The target is the bacterial protein CalR8.

Target sequence: MHIDAFQTLADPTRRRIVETLRRGERQVGDIVEEAGVHQSGVSRHLRILHESGFVSVRPDGQRRLYSLKPEPFQELDAWLSPYRKLWEERLDRFGAALEQRQKQKNKK

Starting nanobody, numbered sequentially along the chain: QVQLQQSGGGLVQAGGSLRLSCAASGRTDDIFAVGWFRQAPGKEREFVGGIHLLDSRTTYADSVRGRFTISRDDAKATVYLQMNSLKPEDTAVYYCATDLRDTGSYDPSGYDIWGQGTQVTVSS

Backbone model:
């Protein structure tokens, strides 16, 4: 659900965790260090991210590896898609203007 | 801080059952996993089993697999150790412990906060 994804990412600590996991699977110790987040509360944030579908956990022997799931990002991308025309039309007009100027220069 | 309160031990005849409880209070959101350990007289503490609270996955030592079961009640912030088919060699002080760092260890050093211990005695 689109609203659930926004609510999950509203927290800046959860955004930092997600950013870190974009680079690959991590143990908690790596997340704490690389995302610059406090050890206290990391379990709660990972639980929220897991329950909302952003994060999966994989046992690797005795450790747990955390990684991103693509589904909520696909939903966010779909939510953004109709808004892209706010700037895509401007880029199209700019590209057309550049092409028109080049054609005028070439005829002269 | 996290605090742990244990209950449920006692004396039981071989073949019997007991249920141990480990109730957590305080900063319980910091807990990644709960492990159960036991220590018989003259021996080191040994891992009995554990549960990871994110995915509820359980792990058991070979000596108790199939006889002991770990479960949880989130509303009470409590983890249980159900011990069935008890044997005299299961006699020990049982401890619950919490892993606040997500170490995934079966070693006592991987656990940060410990319960007070509960005596379990299995008579033959």
């Amino acid at each position: 659900m689109h609203i659930d994804a926004f609510q999950t990412l509203a927290d800046p600590t959860r955004r930092r965790i997600v950013e870190t996991l974009r680079r690959g699977e991590r143990q908690v110790g790596d997340i704490v260090e690389e995302a610059g987040v406090h050890q206290s509360g990391v379990s709660r944030h990972l639980r929220i991210l897991h329950e909302s579908g952003f994060v999966s956990v994989r046992p690797d022997g005795q450790r747990r590896l955390y990684s991103l799931k693509p589904e909520p990002f696909q939903e966010l991308d779909a939510w953004l898609s109709p808004y892209r025309k706010l700037w895509e039309e401007r880029l199209d007009r700019f590209g057309a203007a550049l092409e028109q100027r080049q054609k005028q220069k070439n005829k002269k | 801080q996290v605090q742990l309160q244990q209950s449920g031990g006692g004396l039981v005849q071989a073949g019997g059952s007991l249920r141990l409880s480990c109730a957590a209070s305080g900063r319980t959101d910091d807990i990644f996993a709960v492990g159960w350990f036991r220590q018989a007289p003259g021996k080191e503490r040994e891992f009995v089993g554990g549960i990871h609270l994110l995915d509820s996955r359980t792990t058991y030592a070979d000596s108790v697999r199939g006889r002991f079961t770990i479960s949880r009640d989130d509303a009470k912030a409590t983890v249980y150790l159900q011990m069935n088919s008890l044997k005299p060699e299961d006699t020990a002080v049982y401890y619950c412990a919490t892993d606040l760092r997500d170490t995934g260890s079966y070693d006592p050093s991987g656990y940060d906060i410990w319960g007070q211990g509960t005596q379990v005695t299995v008579s033959s």

Every structure and effect on binding described here was computed rather than measured in an experiment.

The first variant was D55S. The binder's Asp55, in CDR2, packed against the target's Val57. Binding probably deteriorated sharply relative to the starting design, which remained the template. No reliable pose emerged for the variant. Serine is shorter and uncharged, so the aspartate's reach or charge may have mattered.

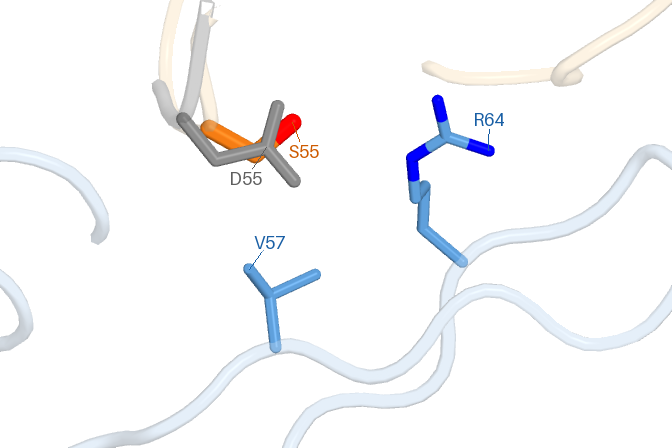
D55S laid onto the template's pose near the target's Val57 and Arg64, with the old side chain in gray, the new one in orange and target residues in blue. The close-ups each come from a single predicted structure, whose polar contacts are dashed; a bond that most other predictions lack is treated as absent in the text.

D29W changed a CDR1 aspartate that made backbone hydrogen bonds with the target's Ser43 and Arg44, packed against Arg44 and formed a salt bridge with Arg47. This variant was predicted to bind far less strongly than the template and was dropped. Its position on the target was uncertain, but a bulky, neutral tryptophan presumably made a poor substitute for an acid beside two arginines.

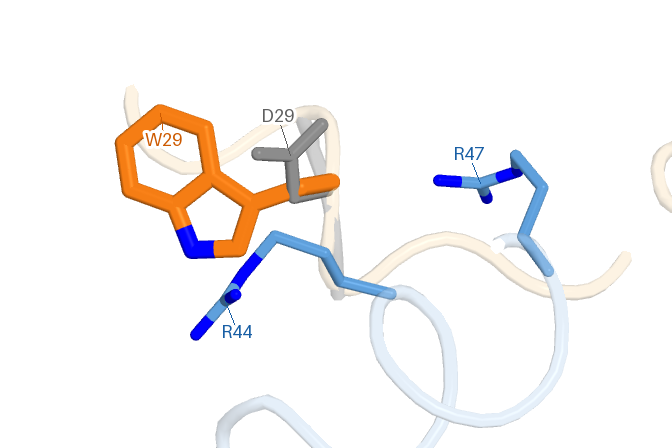
D29W overlaid on the template's pose, with the target's Arg44 and Arg47.

D55R put a long, positive side chain in place of the aspartate resting on the target's Val57. Once it was made, the binder was expected to grip much more loosely, and Asp55 stayed. Again there was no trustworthy pose. Serine and arginine differ greatly in size but both remove the negative charge, which suggested that charge counted on this arginine-rich target.

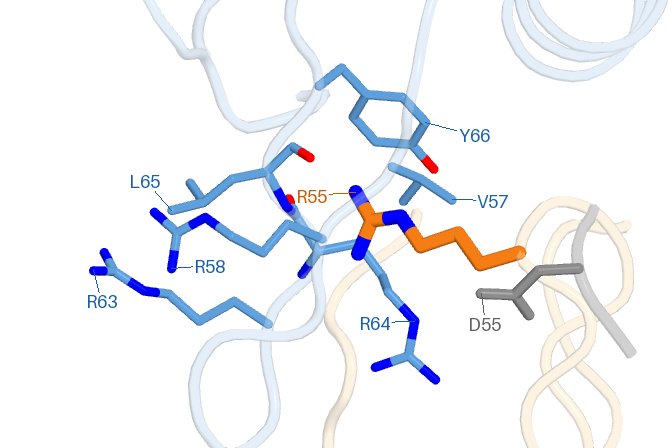
D55R overlaid on the template's pose, with target residues including Val57, Arg58, Arg63 and Arg64.

F32Y added a hydroxyl to the CDR1 phenylalanine, which packed against the target's Val28, Val42, Ser43 and Leu46. What this did to predicted binding was reduce it greatly, so the template was unchanged. The variant could not be placed with confidence. That patch is mostly nonpolar and may have offered the hydroxyl neither room nor a hydrogen-bonding partner.

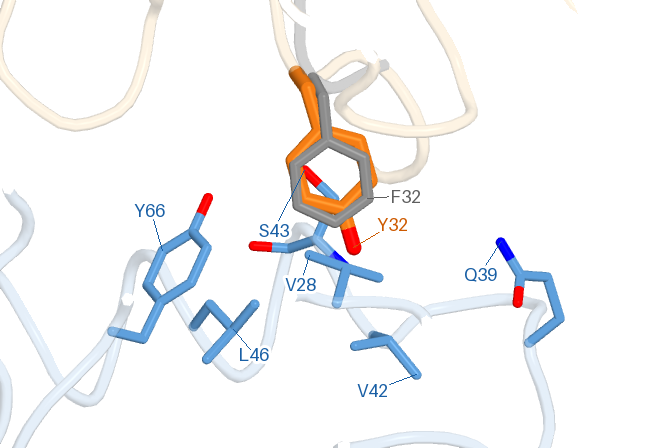
F32Y among target residues including Val28, Val42, Ser43 and Leu46.

R101I replaced a CDR3 arginine that only grazed the target's Val28 and Gln39. The model suggested that this left affinity lower than before, and the change was set aside. No dependable pose resulted, and such faint original contacts did not explain the loss. A branched, greasy side chain may have suited this part of the loop less than a long, charged one.

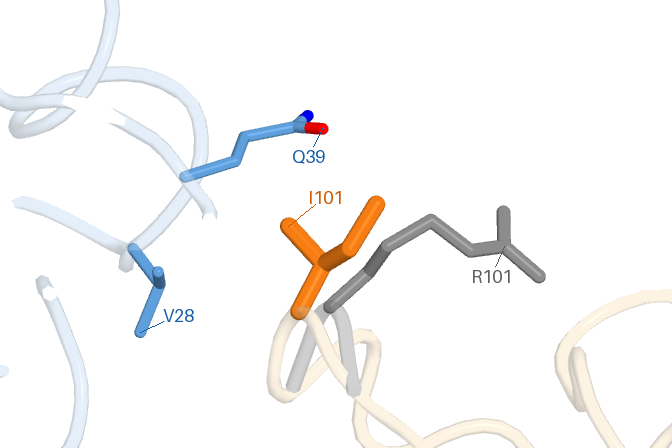
R101I beside the target's Val28 and Gln39.

F32L exchanged the ring lying against the target's Val28, Val42, Ser43 and Leu46 for a smaller aliphatic group. Under this change, computed affinity fell steeply, and Phe32 was retained. The binding mode was left unresolved. Since leucine is also hydrophobic, the patch seemed to need the size and flat shape of the phenyl ring as well.

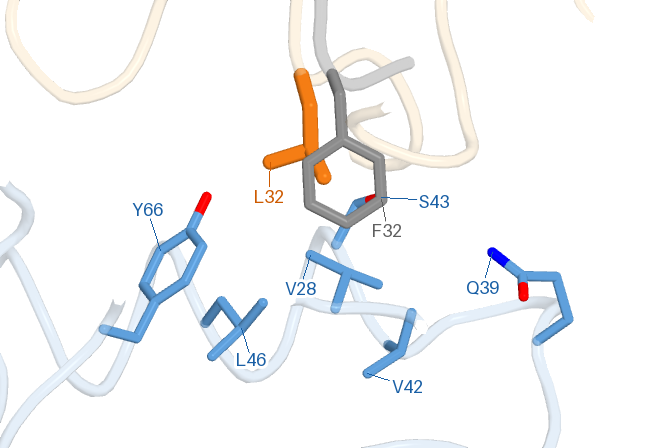
F32L with target residues including Val28, Val42, Leu46 and Tyr66.

R101K swapped one positive residue for another where the binder brushed the target's Val28 and Gln39. Binding probably persisted about unchanged, so the template kept its arginine. Lysine made the same marginal contacts, and elsewhere the binder's Arg57 no longer sat close to the target's like-charged Arg64. Taken with the isoleucine result, this suggested that a flexible, positive side chain suited position 101.

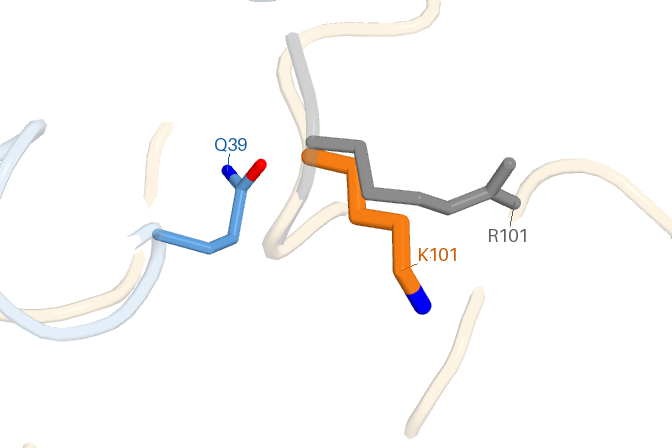
R101K next to the target's Gln39.

S105G removed the side chain of a CDR3 serine in faint contact with the target's Gln62. The variant was predicted to bind more strongly and became the new template. Glycine also did no more than skim Gln62, so the contacts did not account for the gain. Losing the hydroxyl may have helped the loop settle, though that is a guess.

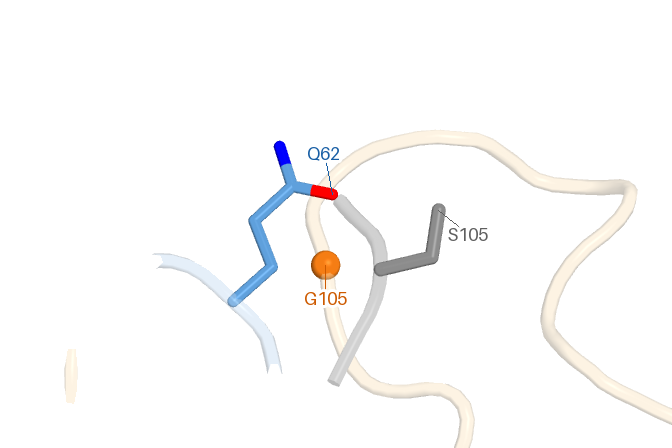
S105G near the target's Gln62.

D102S shortened and neutralized a CDR3 aspartate that packed against the target's Val28, Arg64 and Tyr66 and hydrogen-bonded to Tyr66. With it, the expected grip was far looser than the template's, and the change was discarded. No convincing pose was found. Serine probably could not reach the tyrosine hydroxyl as well, and it offered no negative charge beside Arg64.

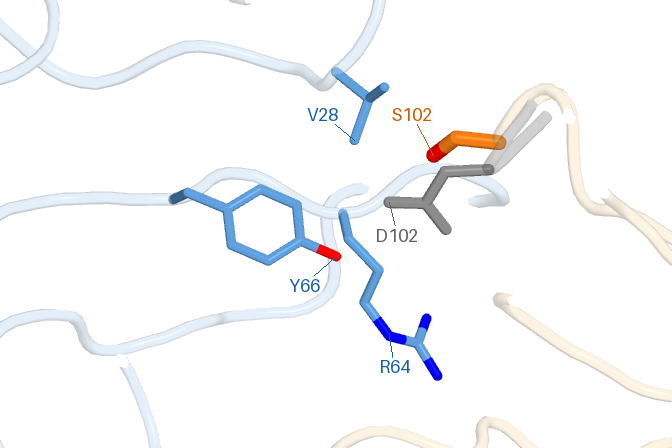
D102S overlaid on the template's pose, with the target's Val28, Arg64 and Tyr66.

F32T placed a small, polar residue where the phenyl ring met the target's Val28, Val42, Ser43 and Leu46. The effect on modelled binding was a large reduction, and the template stood. This complex was also too uncertain to interpret. With tyrosine, leucine and threonine all faring badly, the site appeared to demand a close fit to an unsubstituted aromatic ring.

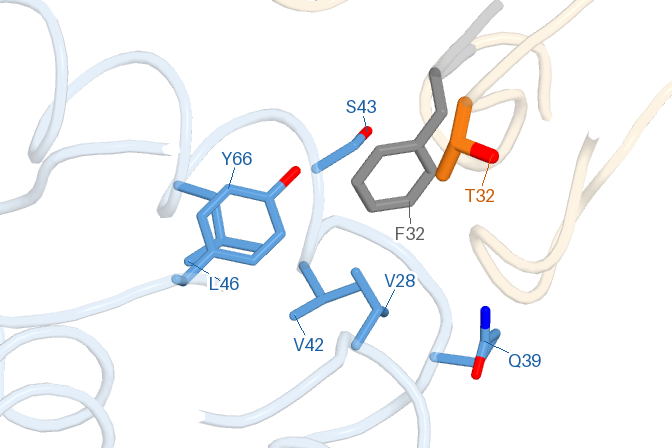
F32T with target residues including Val28, Val42, Ser43 and Leu46.

G105L put a sizeable side chain on the binder's glycine, which lay just within reach of the target's Gln62. The model suggested that affinity stayed about where it was, and Gly105 remained. Leucine touched Gln62 and Arg64 only lightly. Evidently there was room here but little to pack against, and small size alone was unlikely to explain glycine's advantage over serine.

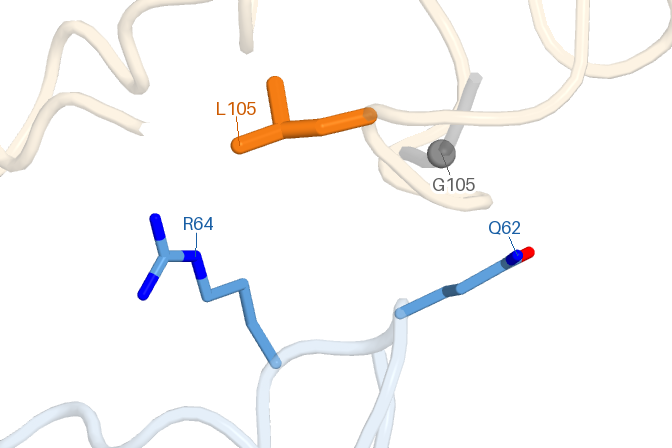
G105L beside the target's Gln62 and Arg64.

D55Q substituted a longer, neutral amide for the CDR2 aspartate packed on the target's Val57. Predicted affinity moved far downward, and the change was not kept. The variant had no reliable pose. Even a polar side chain of broadly similar shape did not stand in for aspartate, so its charge, or its particular geometry within the loop, was likely important.

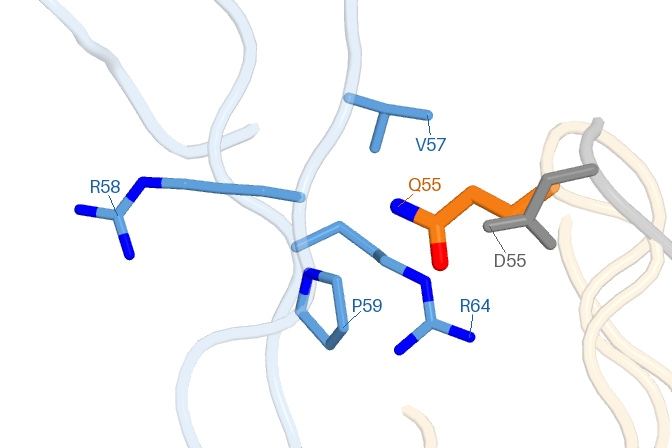
D55Q overlaid on the template's pose, with the target's Val57, Arg58, Pro59 and Arg64.

Y106L replaced a CDR3 tyrosine that, in this template, made only glancing contact with the target's Gln62. Binding probably held at about the same level, leaving the template as it was. Leucine's contact with Gln62 was equally faint, while the binder's Leu54 picked up packing against the target's Tyr66. The ring at position 106 apparently contributed little.

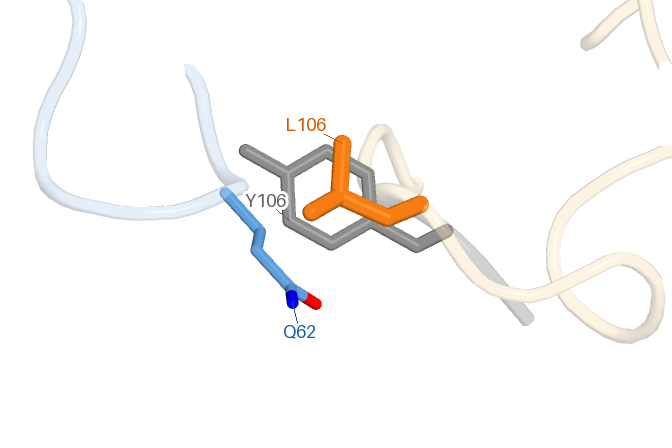
Y106L near the target's Gln62.

R57D reversed the charge of a CDR2 arginine that packed against the target's Pro59. This variant was computed to bind more strongly and took over as the template, carrying Gly105 with it. Asp57 gave up the proline contact and formed a salt bridge with the target's Arg64. In the starting design the binder's Arg57 had been close to that same arginine, so the gain plausibly came from turning a potential repulsion into an attraction.

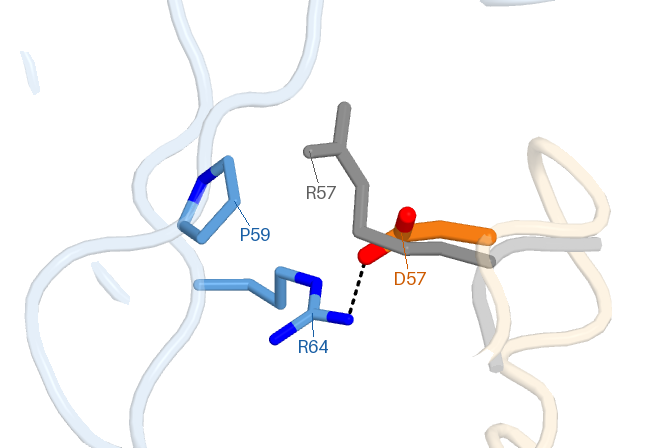
R57D with the target's Pro59 and Arg64.

L54T introduced a smaller, polar residue at a CDR2 leucine that packed against the target's Leu46, Arg47, His50, Val57 and Tyr66. Once it was made, the binder was expected to grip more tightly, and this became the template. Thr54 packed against His50 and Tyr66 and made a backbone hydrogen bond with His50, and the binder's Asp55 also gained packing on His50.

There were apparent costs too. The hydrogen bonds from the binder's Asp29 and Asp30 to the target's Ser43 and Ser40, respectively, disappeared, Phe32 lost contact with Leu46, and the framework's Arg72 came near the target's Arg47. A closer fit of CDR2 around His50 may have outweighed these.

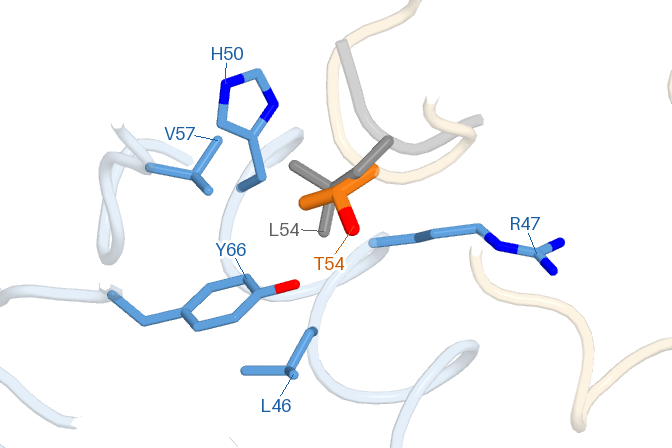
L54T with the target's Leu46, Arg47, His50, Val57 and Tyr66.

L53D put an acid in place of a CDR2 leucine that scarcely reached the target's Arg47. It did essentially nothing to predicted binding and was not carried forward. Asp53 did form a salt bridge with Arg47, the binder's Asp30 regained its hydrogen bond to Ser40, and Thr54 packed on the target's Val57. The cost of stripping water from the charged groups may have cancelled the benefit of pairing them.

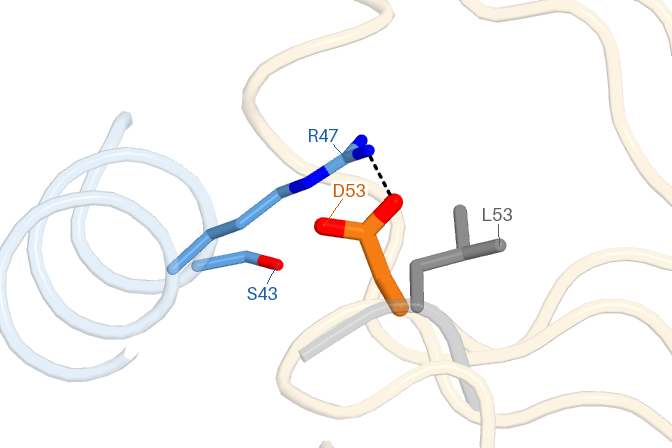
L53D beside the target's Ser43 and Arg47.

H52Q replaced the CDR2 histidine that packed against the target's Arg64. The model suggested that this left affinity far lower, so His52 stayed. Glutamine still packed on Arg64, but the binder's Asp57 lost its salt bridge to that residue, Thr54 stopped packing on His50, and Asp55 came away from Val57. The rigid imidazole ring may have been holding the loop and the arginine in register.

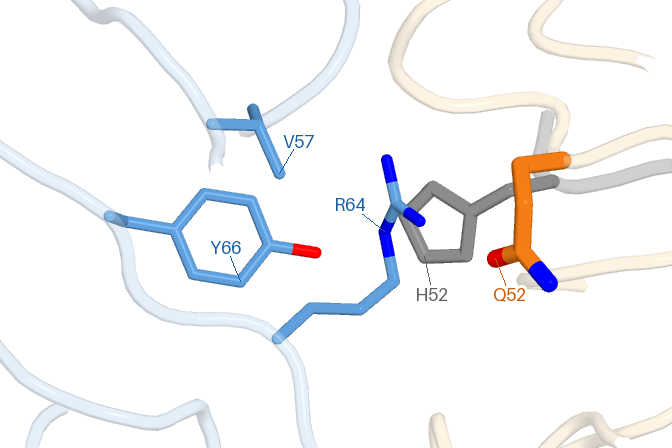
H52Q with the target's Val57, Arg64 and Tyr66.

The best design overall combined S105G, R57D and L54T. It was predicted to bind far better than the starting nanobody, with a confidently modelled interface.

Final sequence: QVQLQQSGGGLVQAGGSLRLSCAASGRTDDIFAVGWFRQAPGKEREFVGGIHLTDSDTTYADSVRGRFTISRDDAKATVYLQMNSLKPEDTAVYYCATDLRDTGGYDPSGYDIWGQGTQVTVSS

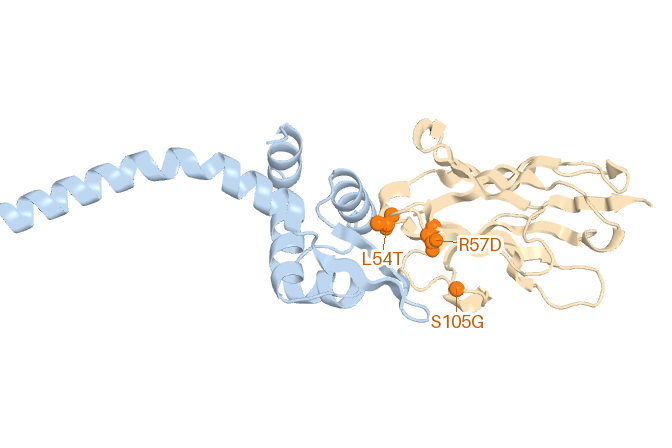
The whole final complex, with the target in pale blue, the binder in pale orange and the side chains that differ from the start as orange spheres.

For CalR8, the predictions favored a binder that sets a phenyl ring on a nonpolar patch and brings acids to the arginines nearby. In CDR1, that meant Phe32 against the target's Val28, Val42 and Ser43, and Asp29, whose salt bridge in the final model was with Arg44. The binder's Arg27, Asp30 and Ile31 added hydrogen bonds to the target's Ser40, Gly41 and Ser43, though they were never varied.

In CDR2, the predictions favored His52 and Asp57 at the target's Arg64, a small, polar Thr54 against His50 and Tyr66, and Asp55 against His50 and Val57. In CDR3, they favored Asp102 hydrogen-bonded to the target's Tyr66, arginine or lysine at 101, and glycine or leucine over serine at 105. Positions 53 and 106 tolerated the changes tried.

The models argued against removing the acids at binder positions 29, 55 and 102, replacing Phe32 or His52 even with similar residues, and putting isoleucine at 101 or a positive charge at 57. Extra contacts alone were no guarantee of higher predicted affinity, since a new salt bridge to the target's Arg47 brought no gain.